# Fitting a nanobody to a charged helix-and-loop site on a bacterial regulatory protein

A site that mixes lysines, arginine and acidic residues with exposed tyrosine and leucines poses an awkward problem: a binder has to cover the greasy parts while compensating every polar group it takes out of water. Here that site belonged to a regulatory protein from Gammaproteobacteria, possibly a single domain of it, and the binder was a nanobody.

Target sequence: MHILEQAIESTPNKVSGVAKACGVSVRAVYKWLKAGKLPRTDYTGETEYAKKIANETDGKFSALQILHPNKVTKDRIA

Starting nanobody: EVQLVESGGGVVQPGGSLRLSCAASGFTASRVIMYWYRQAAGIERELIAAIYLNGYTMYVDSVKGRFTISRDNSENTMYLQMNSLRAEDTGLYYCARDDSDDDDYDDDDGNISWGQGTLVTVSS

Computed backbone of the complex, before any changes:
């Protein structure tokens, strides 16, 4: 299960609540879940969906975990 | 060639402040996601802050409100202002850039380019 899916499932109203908090359609949230990632605009900083989702999780997940699940911890690469 | 050079580490008392610098060369800092990581002895590096292409910033909860990431595009340099330092902030601090292809917002397969790290020691 992707971190994005785990984060959304941890929220009281799940997909519908996340859609409302982010100001997007439920269909858009399902597109994110299918892709396993947020839209490009969240990676450029143009939108703040990860931050809004993190707020809905009441601190269970951080925005950085949601955007960068594979980069939260890293061993040093030579 | 991509290079990242951290500086500004040192020894400081609890409650003190330090400002770390990351001089970037071989790329434009405002065109990639850049990160600060820290590594305490015996554990993996921990992502603590990110600055995005348009200057938007994010932090982990343990540093939020105490650390501020910023970027000077004219100097191609990223900074980390660390205030209210605690003993648990002791570690090696790395700046990093995301090596992901920028054509898509797929974040999971890209490598990270690392600096050499700068040591921060918070002790009484």
């Amino acid at each position: 299960m992707h971190i994005l899916e785990q984060a959304i499932e941890s929220t009281p109203n799940k997909v519908s609540g996340v859609a409302k908090a982010c100001g997007v359609s439920v269909r858009a949230v399902y597109k994110w879940l299918k892709a396993g990632k947020l839209p490009r605009t969240d990676y450029t900083g143009e939108t703040e969906y990860a931050k809004k989702i993190a707020n809905e999780t009441d601190g269970k997940f951080s925005a950085l975990q949601i955007l960068h699940p594979n980069k939260v911890t890293k061993d040093r690469i030579a | 060639e991509v290079q990242l050079v951290e500086s500004g580490g040192g020894v400081v008392q609890p409650g003190g402040s330090l400002r770390l610098s990351c001089a970037a060369s071989g790329f434009t800092a405002s065109r990639v996601i850049m990160y600060w990581y820290r590594q305490a002895a015996g554990i993996e590096r921990e992502l603590i802050a990110a600055i995005y292409l348009n200057g938007y910033t994010m932090y982990v909860d343990s540093v939020k409100g105490r650390f501020t990431i910023s970027r000077d595009n004219s100097e191609n340099t990223m900074y980390l202002q660390m205030n209210s330092l605690r003993a648990e902030d002791t570690g090696l601090y790395y700046c990093a850039r995301d090596d992901s292809d920028d054509d898509d917002y797929d974040d999971d397969d890209g490598n990270i380019s690392w600096g050499q790290g700068t040591l921060v020691t918070v002790s009484s």

All structures and outcomes below were computed from predicted interfaces, not measured. Numbering is sequential along each chain rather than by an antibody scheme, and residues belong to the binder unless labelled as the target's.

In the starting model, CDR2 lay against target Y43, T44 and G45 and the helix carrying target L64 and L67. Framework residues followed the target loop from K71 to D75, while an acidic CDR3 reached toward target K37, R40 and K71. A script made each design from the best one so far, which I call the template.

## S100Y

S100Y in the binder was expected to lower affinity sharply. S100 in CDR3 had only grazed target K71, and with tyrosine the complex could not be placed reliably. There may have been too little room for a ring.

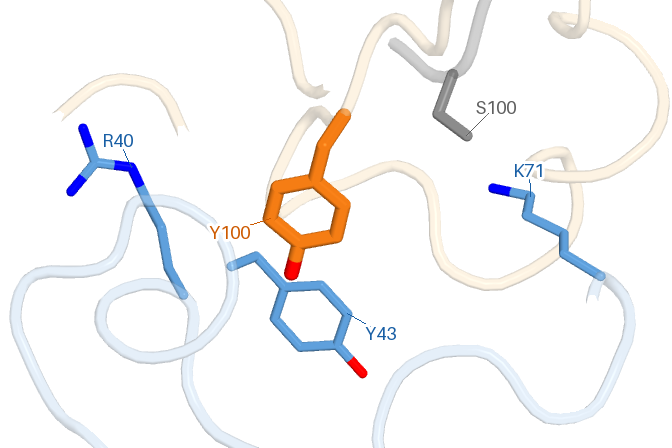
S100Y overlaid on the earlier pose near target R40, Y43 and K71, with the old side chain gray, the new one orange and target residues blue. Each close-up shows one of several predicted models, with close polar atoms joined by dashes; the text goes by what most predictions agree on, which may be fewer bonds.

## T57S

It seemed that T57S was inconsequential for predicted binding. Neither residue made a lasting target contact at this CDR2 position, so the methyl group probably mattered little. The template kept threonine.

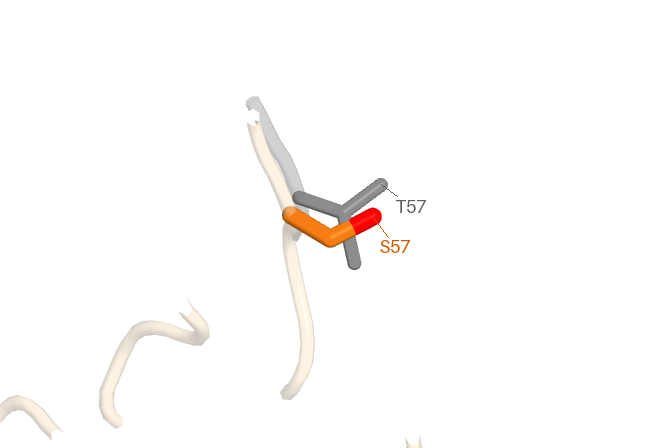
T57S, with no target residue close enough to draw.

## N54A and D98F

Flag on N54A with D98F: a predicted affinity loss. N54 in CDR2 had hydrogen-bonded to the backbone of target T44 and G45, and D98 in CDR3 had formed a salt bridge with target K71. The design gave no trustworthy pose. Losing the charge pair is a plausible cause, but the changes were not separated.

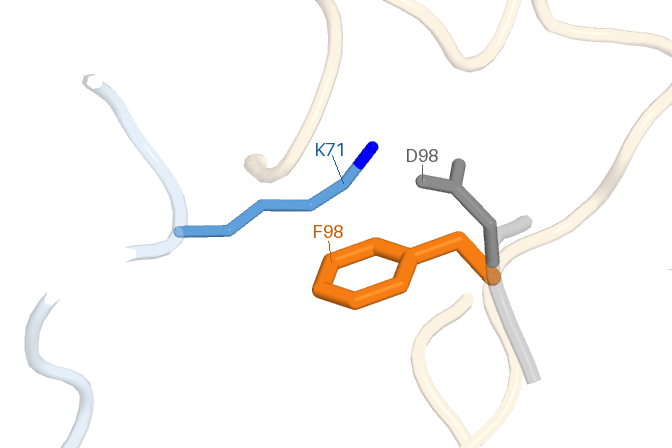
D98F beside target K71.

## Y35H and D106E

Under Y35H and D106E, modelled binding was far worse. Y35 in CDR1 had rested against target H68 and K71, and D106 in CDR3 against target K37. Histidine offers a smaller, more polar ring and glutamate a longer reach, but no dependable complex emerged to suggest which mattered.

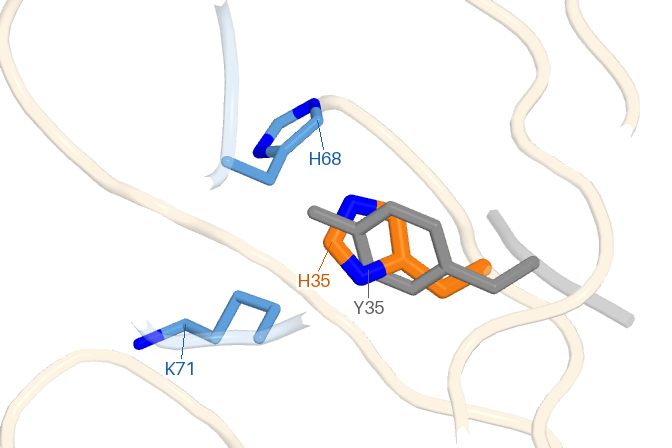
Y35H beside target H68 and K71.

## L53P

The short version for L53P: much worse predicted binding. L53 in CDR2 had leaned on target T44, and the proline design had no convincing placement. Proline removes a backbone NH and restricts the chain, so it may have distorted the loop.

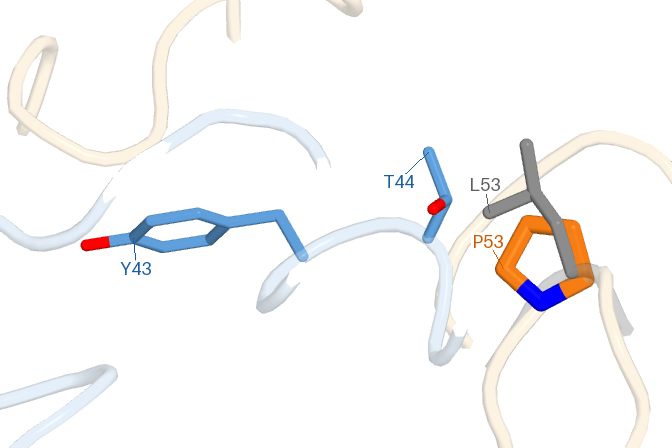
L53P overlaid on the earlier pose near target Y43 and T44.

## N54A and D104E

N54A with D104E was expected to lower affinity greatly. Alanine removed the amide beside target T44 and G45, while D104 in CDR3 had held no persistent contact. The resulting pose was too uncertain to read, and neither change could be blamed alone.

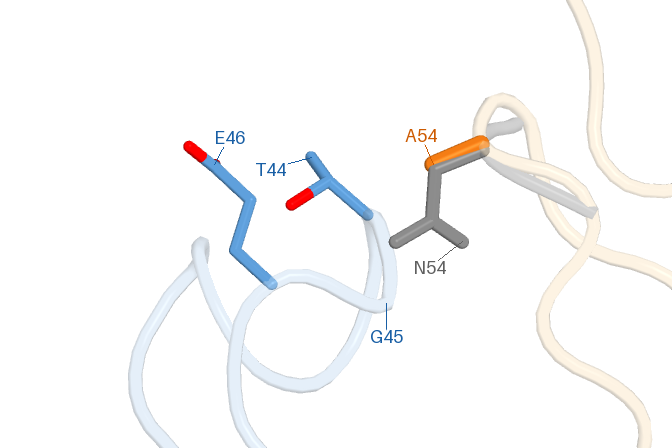
N54A beside target T44, G45 and E46.

## Y56S

Placed in the template, Y56S appeared favorable to predicted binding. The CDR2 tyrosine had covered target G45 and E48 and hydrogen-bonded to the latter, whereas serine only brushed target G45. However, the T57 backbone gained a hydrogen bond to target K51, and M58 settled against that lysine. Removing the ring may have let the neighboring stretch sit closer. This design became the template.

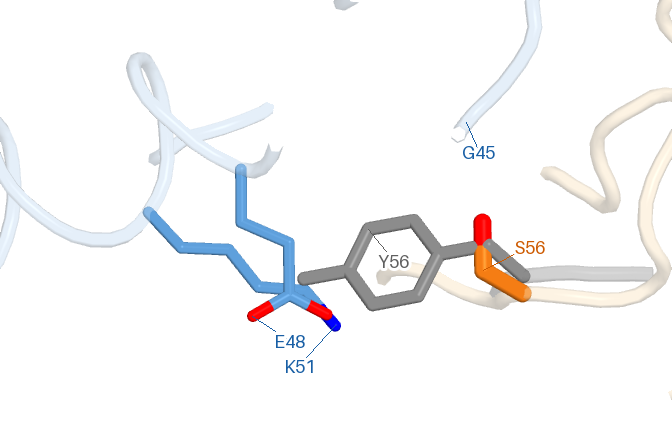
Y56S near target G45, E48 and K51.

## L53Q

Flag on L53Q: a computed drop in affinity. In this template, L53 both pressed on target T44 and shared a backbone hydrogen bond with it. Glutamine merely skimmed target Y43 and T44. Y105 picked up contacts with target K37, L38 and P39, apparently without making up the difference.

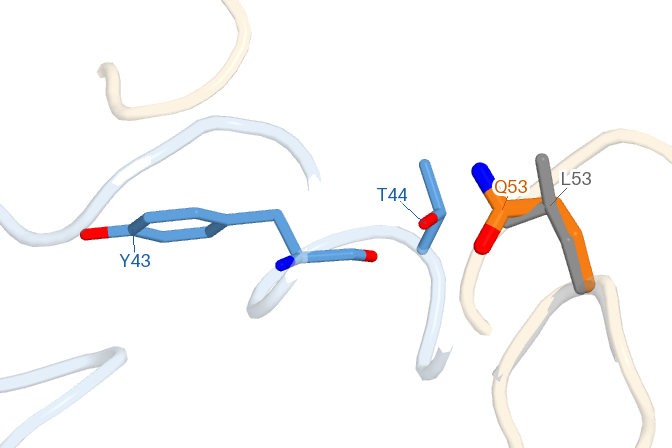
L53Q beside target Y43 and T44.

## N54A and Y105W

Under N54A and Y105W, predicted binding was better. A54 kept the backbone hydrogen bond to target T44, lost the one to target G45, and nestled against target G45 and E46. In CDR3, Y105 had touched target R40, Y43 and T44; W105 lay on target Y43 and hydrogen-bonded through its backbone to target K71. Y35 lost contact with that lysine.

The larger ring may have seated CDR3 better, but neither change was tested alone, and the earlier N54A designs had different partners and still carried Y56. Both changes joined Y56S in the template.

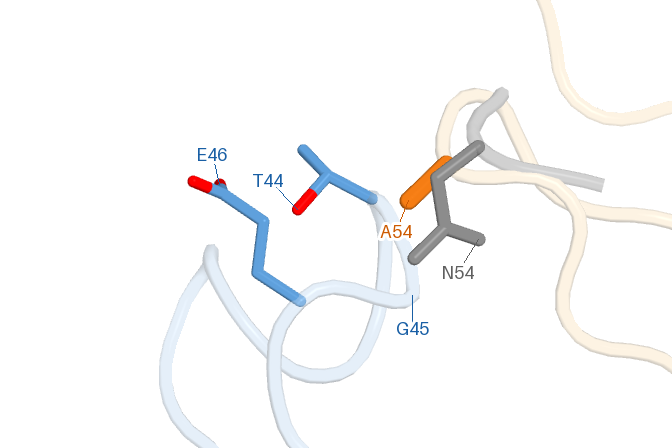
N54A with target T44, G45 and E46.

## I112L

The short version for I112L: far weaker modelled binding. I112 in CDR3 had packed against target K71 and K74, while leucine scarcely reached target K71. Although Y35 regained that lysine, Y37 lost its hold on target K71 and K74, and R45 lost its backbone pairing with target K74. Moving a side-chain branch apparently loosened the framework's grip on this loop.

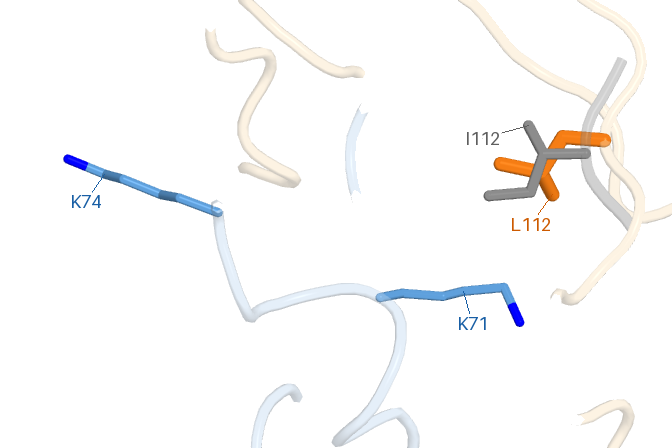
I112L beside target K71 and K74.

## D102A and I112L

D102A with I112L was expected to reduce affinity steeply. In the template, D102 in CDR3 formed a salt bridge with target R40, where alanine offered only a backbone hydrogen bond. L112 again pulled away, Y37 again lost its contacts, and E44 lost its hydrogen bond to target T73. I112L had already done comparable damage alone, leaving the cost of D102A unclear.

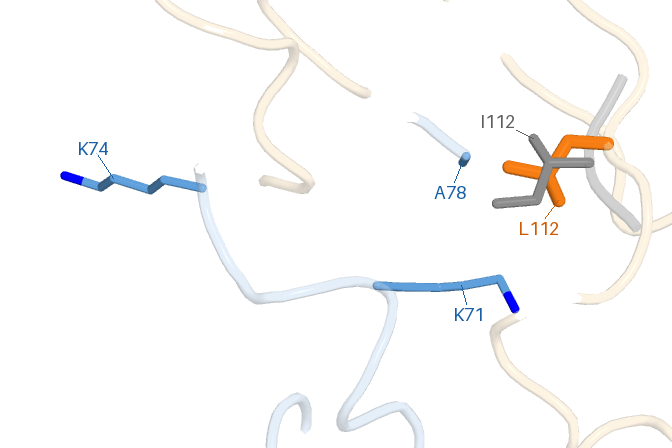
I112L near target K71, K74 and A78.

## T57S

In the updated template, T57S seemed to make no real difference to computed binding. Position 57 now hydrogen-bonded to target K51, but through its backbone, which serine supplied equally well. Threonine stayed.

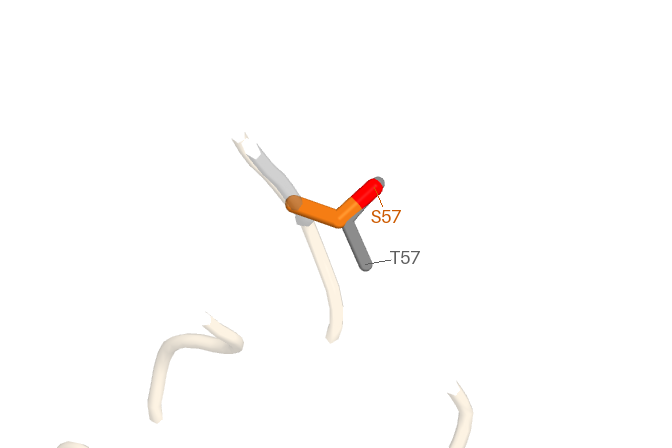
T57S, without any target residue in drawing range.

## D98N

Flag on D98N: a large predicted affinity loss. The salt bridge to target K71 dwindled to a glancing touch. Asparagine is nearly the same size as aspartate, so the charge was probably what counted. New contacts from Y35 and D107 to target K71, and from W105 to target R40, did not compensate.

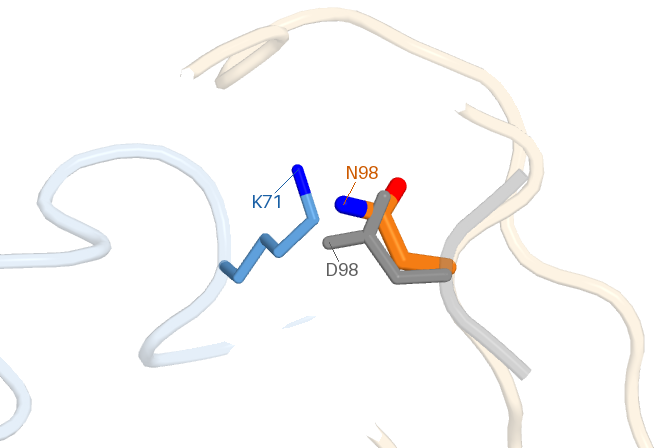
D98N beside target K71.

## I33V

Under I33V, predicted binding was much worse. I33 in CDR1 had sat against target Y43, and valine left the complex without a reliable pose. Being one carbon shorter, it may have failed to reach the ring.

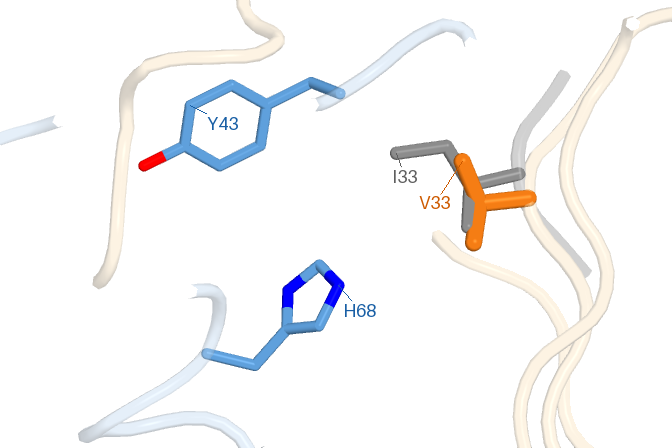
I33V near target Y43 and H68.

## I33N

The short version for I33N: far poorer predicted binding. Asparagine traded packing against target Y43 for a hydrogen bond to its backbone. W105 gained contacts with target K37, P39 and R40, but Y37 slipped off target K74 and E44 lost its bond to target T73. Together with valine, this suggested a need for both nonpolar character and sufficient length.

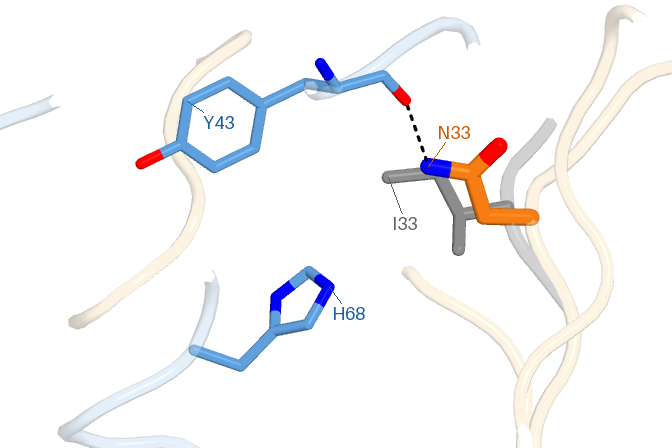
I33N near target Y43 and H68.

## D109Y

D109Y was expected to lower affinity. Neither residue at this CDR3 position touched the target consistently, and W105 even gained contact with target R40. The contacts did not explain this result.

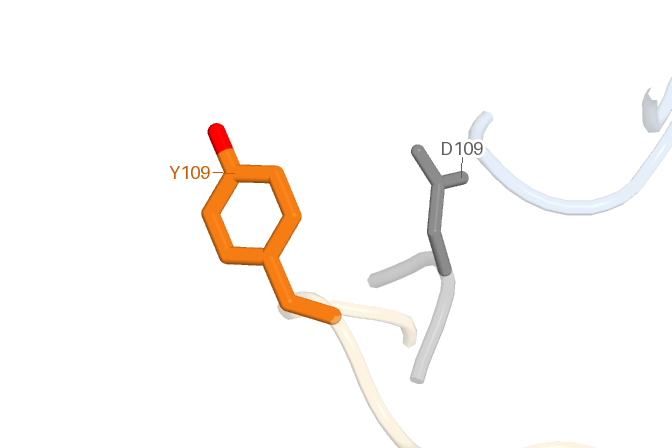
D109Y with the old binder overlaid on the new pose and no target residue close enough to draw.

## D102A and G110D

It seemed that D102A with G110D was strongly unfavorable to modelled binding. CDR3 gave up its salt bridge to target R40 and gained one from D110 to target K74, while I112 lost its packing against that lysine. The missing bridge, the disturbed packing or the loss of glycine's flexibility could each have contributed.

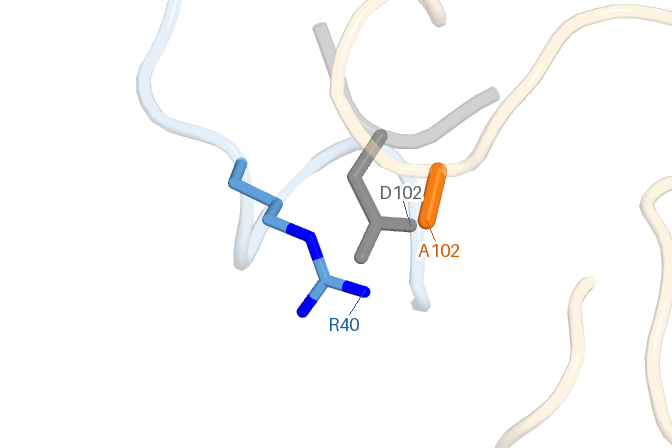
D102A beside target R40.

## Y52L

Flag on Y52L: a steep fall in predicted affinity. Y52 in CDR2 had fitted among target Y43, G45, L67 and H68, hydrogen-bonding to the histidine. Leucine yielded no credible pose, plausibly because it supplied neither the flat ring nor the hydroxyl.

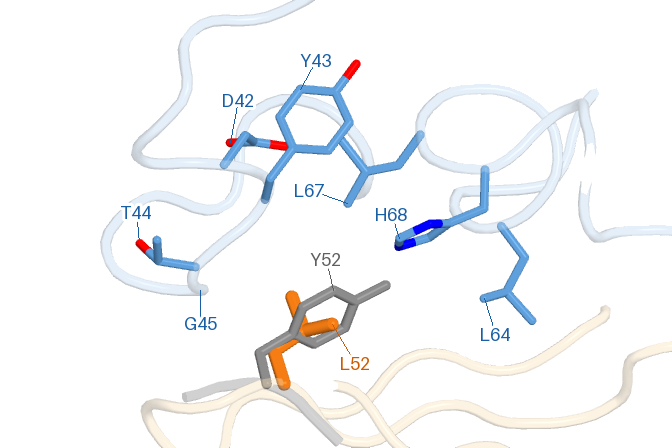
Y52L among target residues including Y43, G45, L67 and H68.

## L53E and D102W

Under L53E and D102W, computed binding was worse. E53 kept the backbone bond to target T44 but lost leucine's packing. W102 spread over target K37, R40 and Y43 at the expense of the salt bridge. Either loss might have outweighed the added surface.

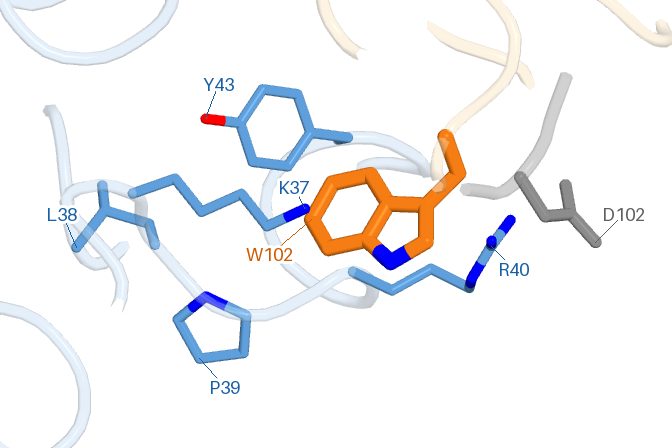
D102W near target K37, L38, P39, R40 and Y43.

## Y56S, N54A and Y105W together

The best design overall carried Y56S, N54A and Y105W. It was predicted to bind far better than the starting nanobody, though confidence in its interface was only moderate.

Final nanobody: EVQLVESGGGVVQPGGSLRLSCAASGFTASRVIMYWYRQAAGIERELIAAIYLAGSTMYVDSVKGRFTISRDNSENTMYLQMNSLRAEDTGLYYCARDDSDDDDWDDDDGNISWGQGTLVTVSS

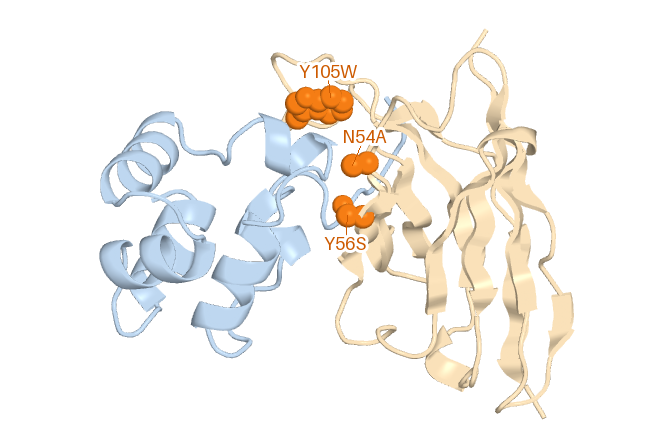
The final complex, with the target pale blue, the binder pale orange and the changed side chains as orange spheres.

## What this target wants from a binder

The predictions favored close packing around target Y43, T44 and H68, with isoleucine at binder position 33, tyrosine at 52 and leucine at 53. At target K71 and K74 they favored a negative charge at 98 and isoleucine at 112, alongside framework hydrogen bonds from Y37, R45 and L47 to the target backbone. M58 covered target L64 and L67. Y35 and the D102 bridge to target R40 also looked worth keeping, although neither was changed alone.

A small serine was preferred over tyrosine at 56, and with it, alanine at 54 and tryptophan at 105 were favored as a pair. Position 57 accepted threonine or serine.

The models argued against tyrosine at 100 or 109, proline or polar residues at 53, and neutralizing D98. They also warned against assuming that conservative changes are safe where side chains pack on this target: I33V and I112L each carried a large predicted cost.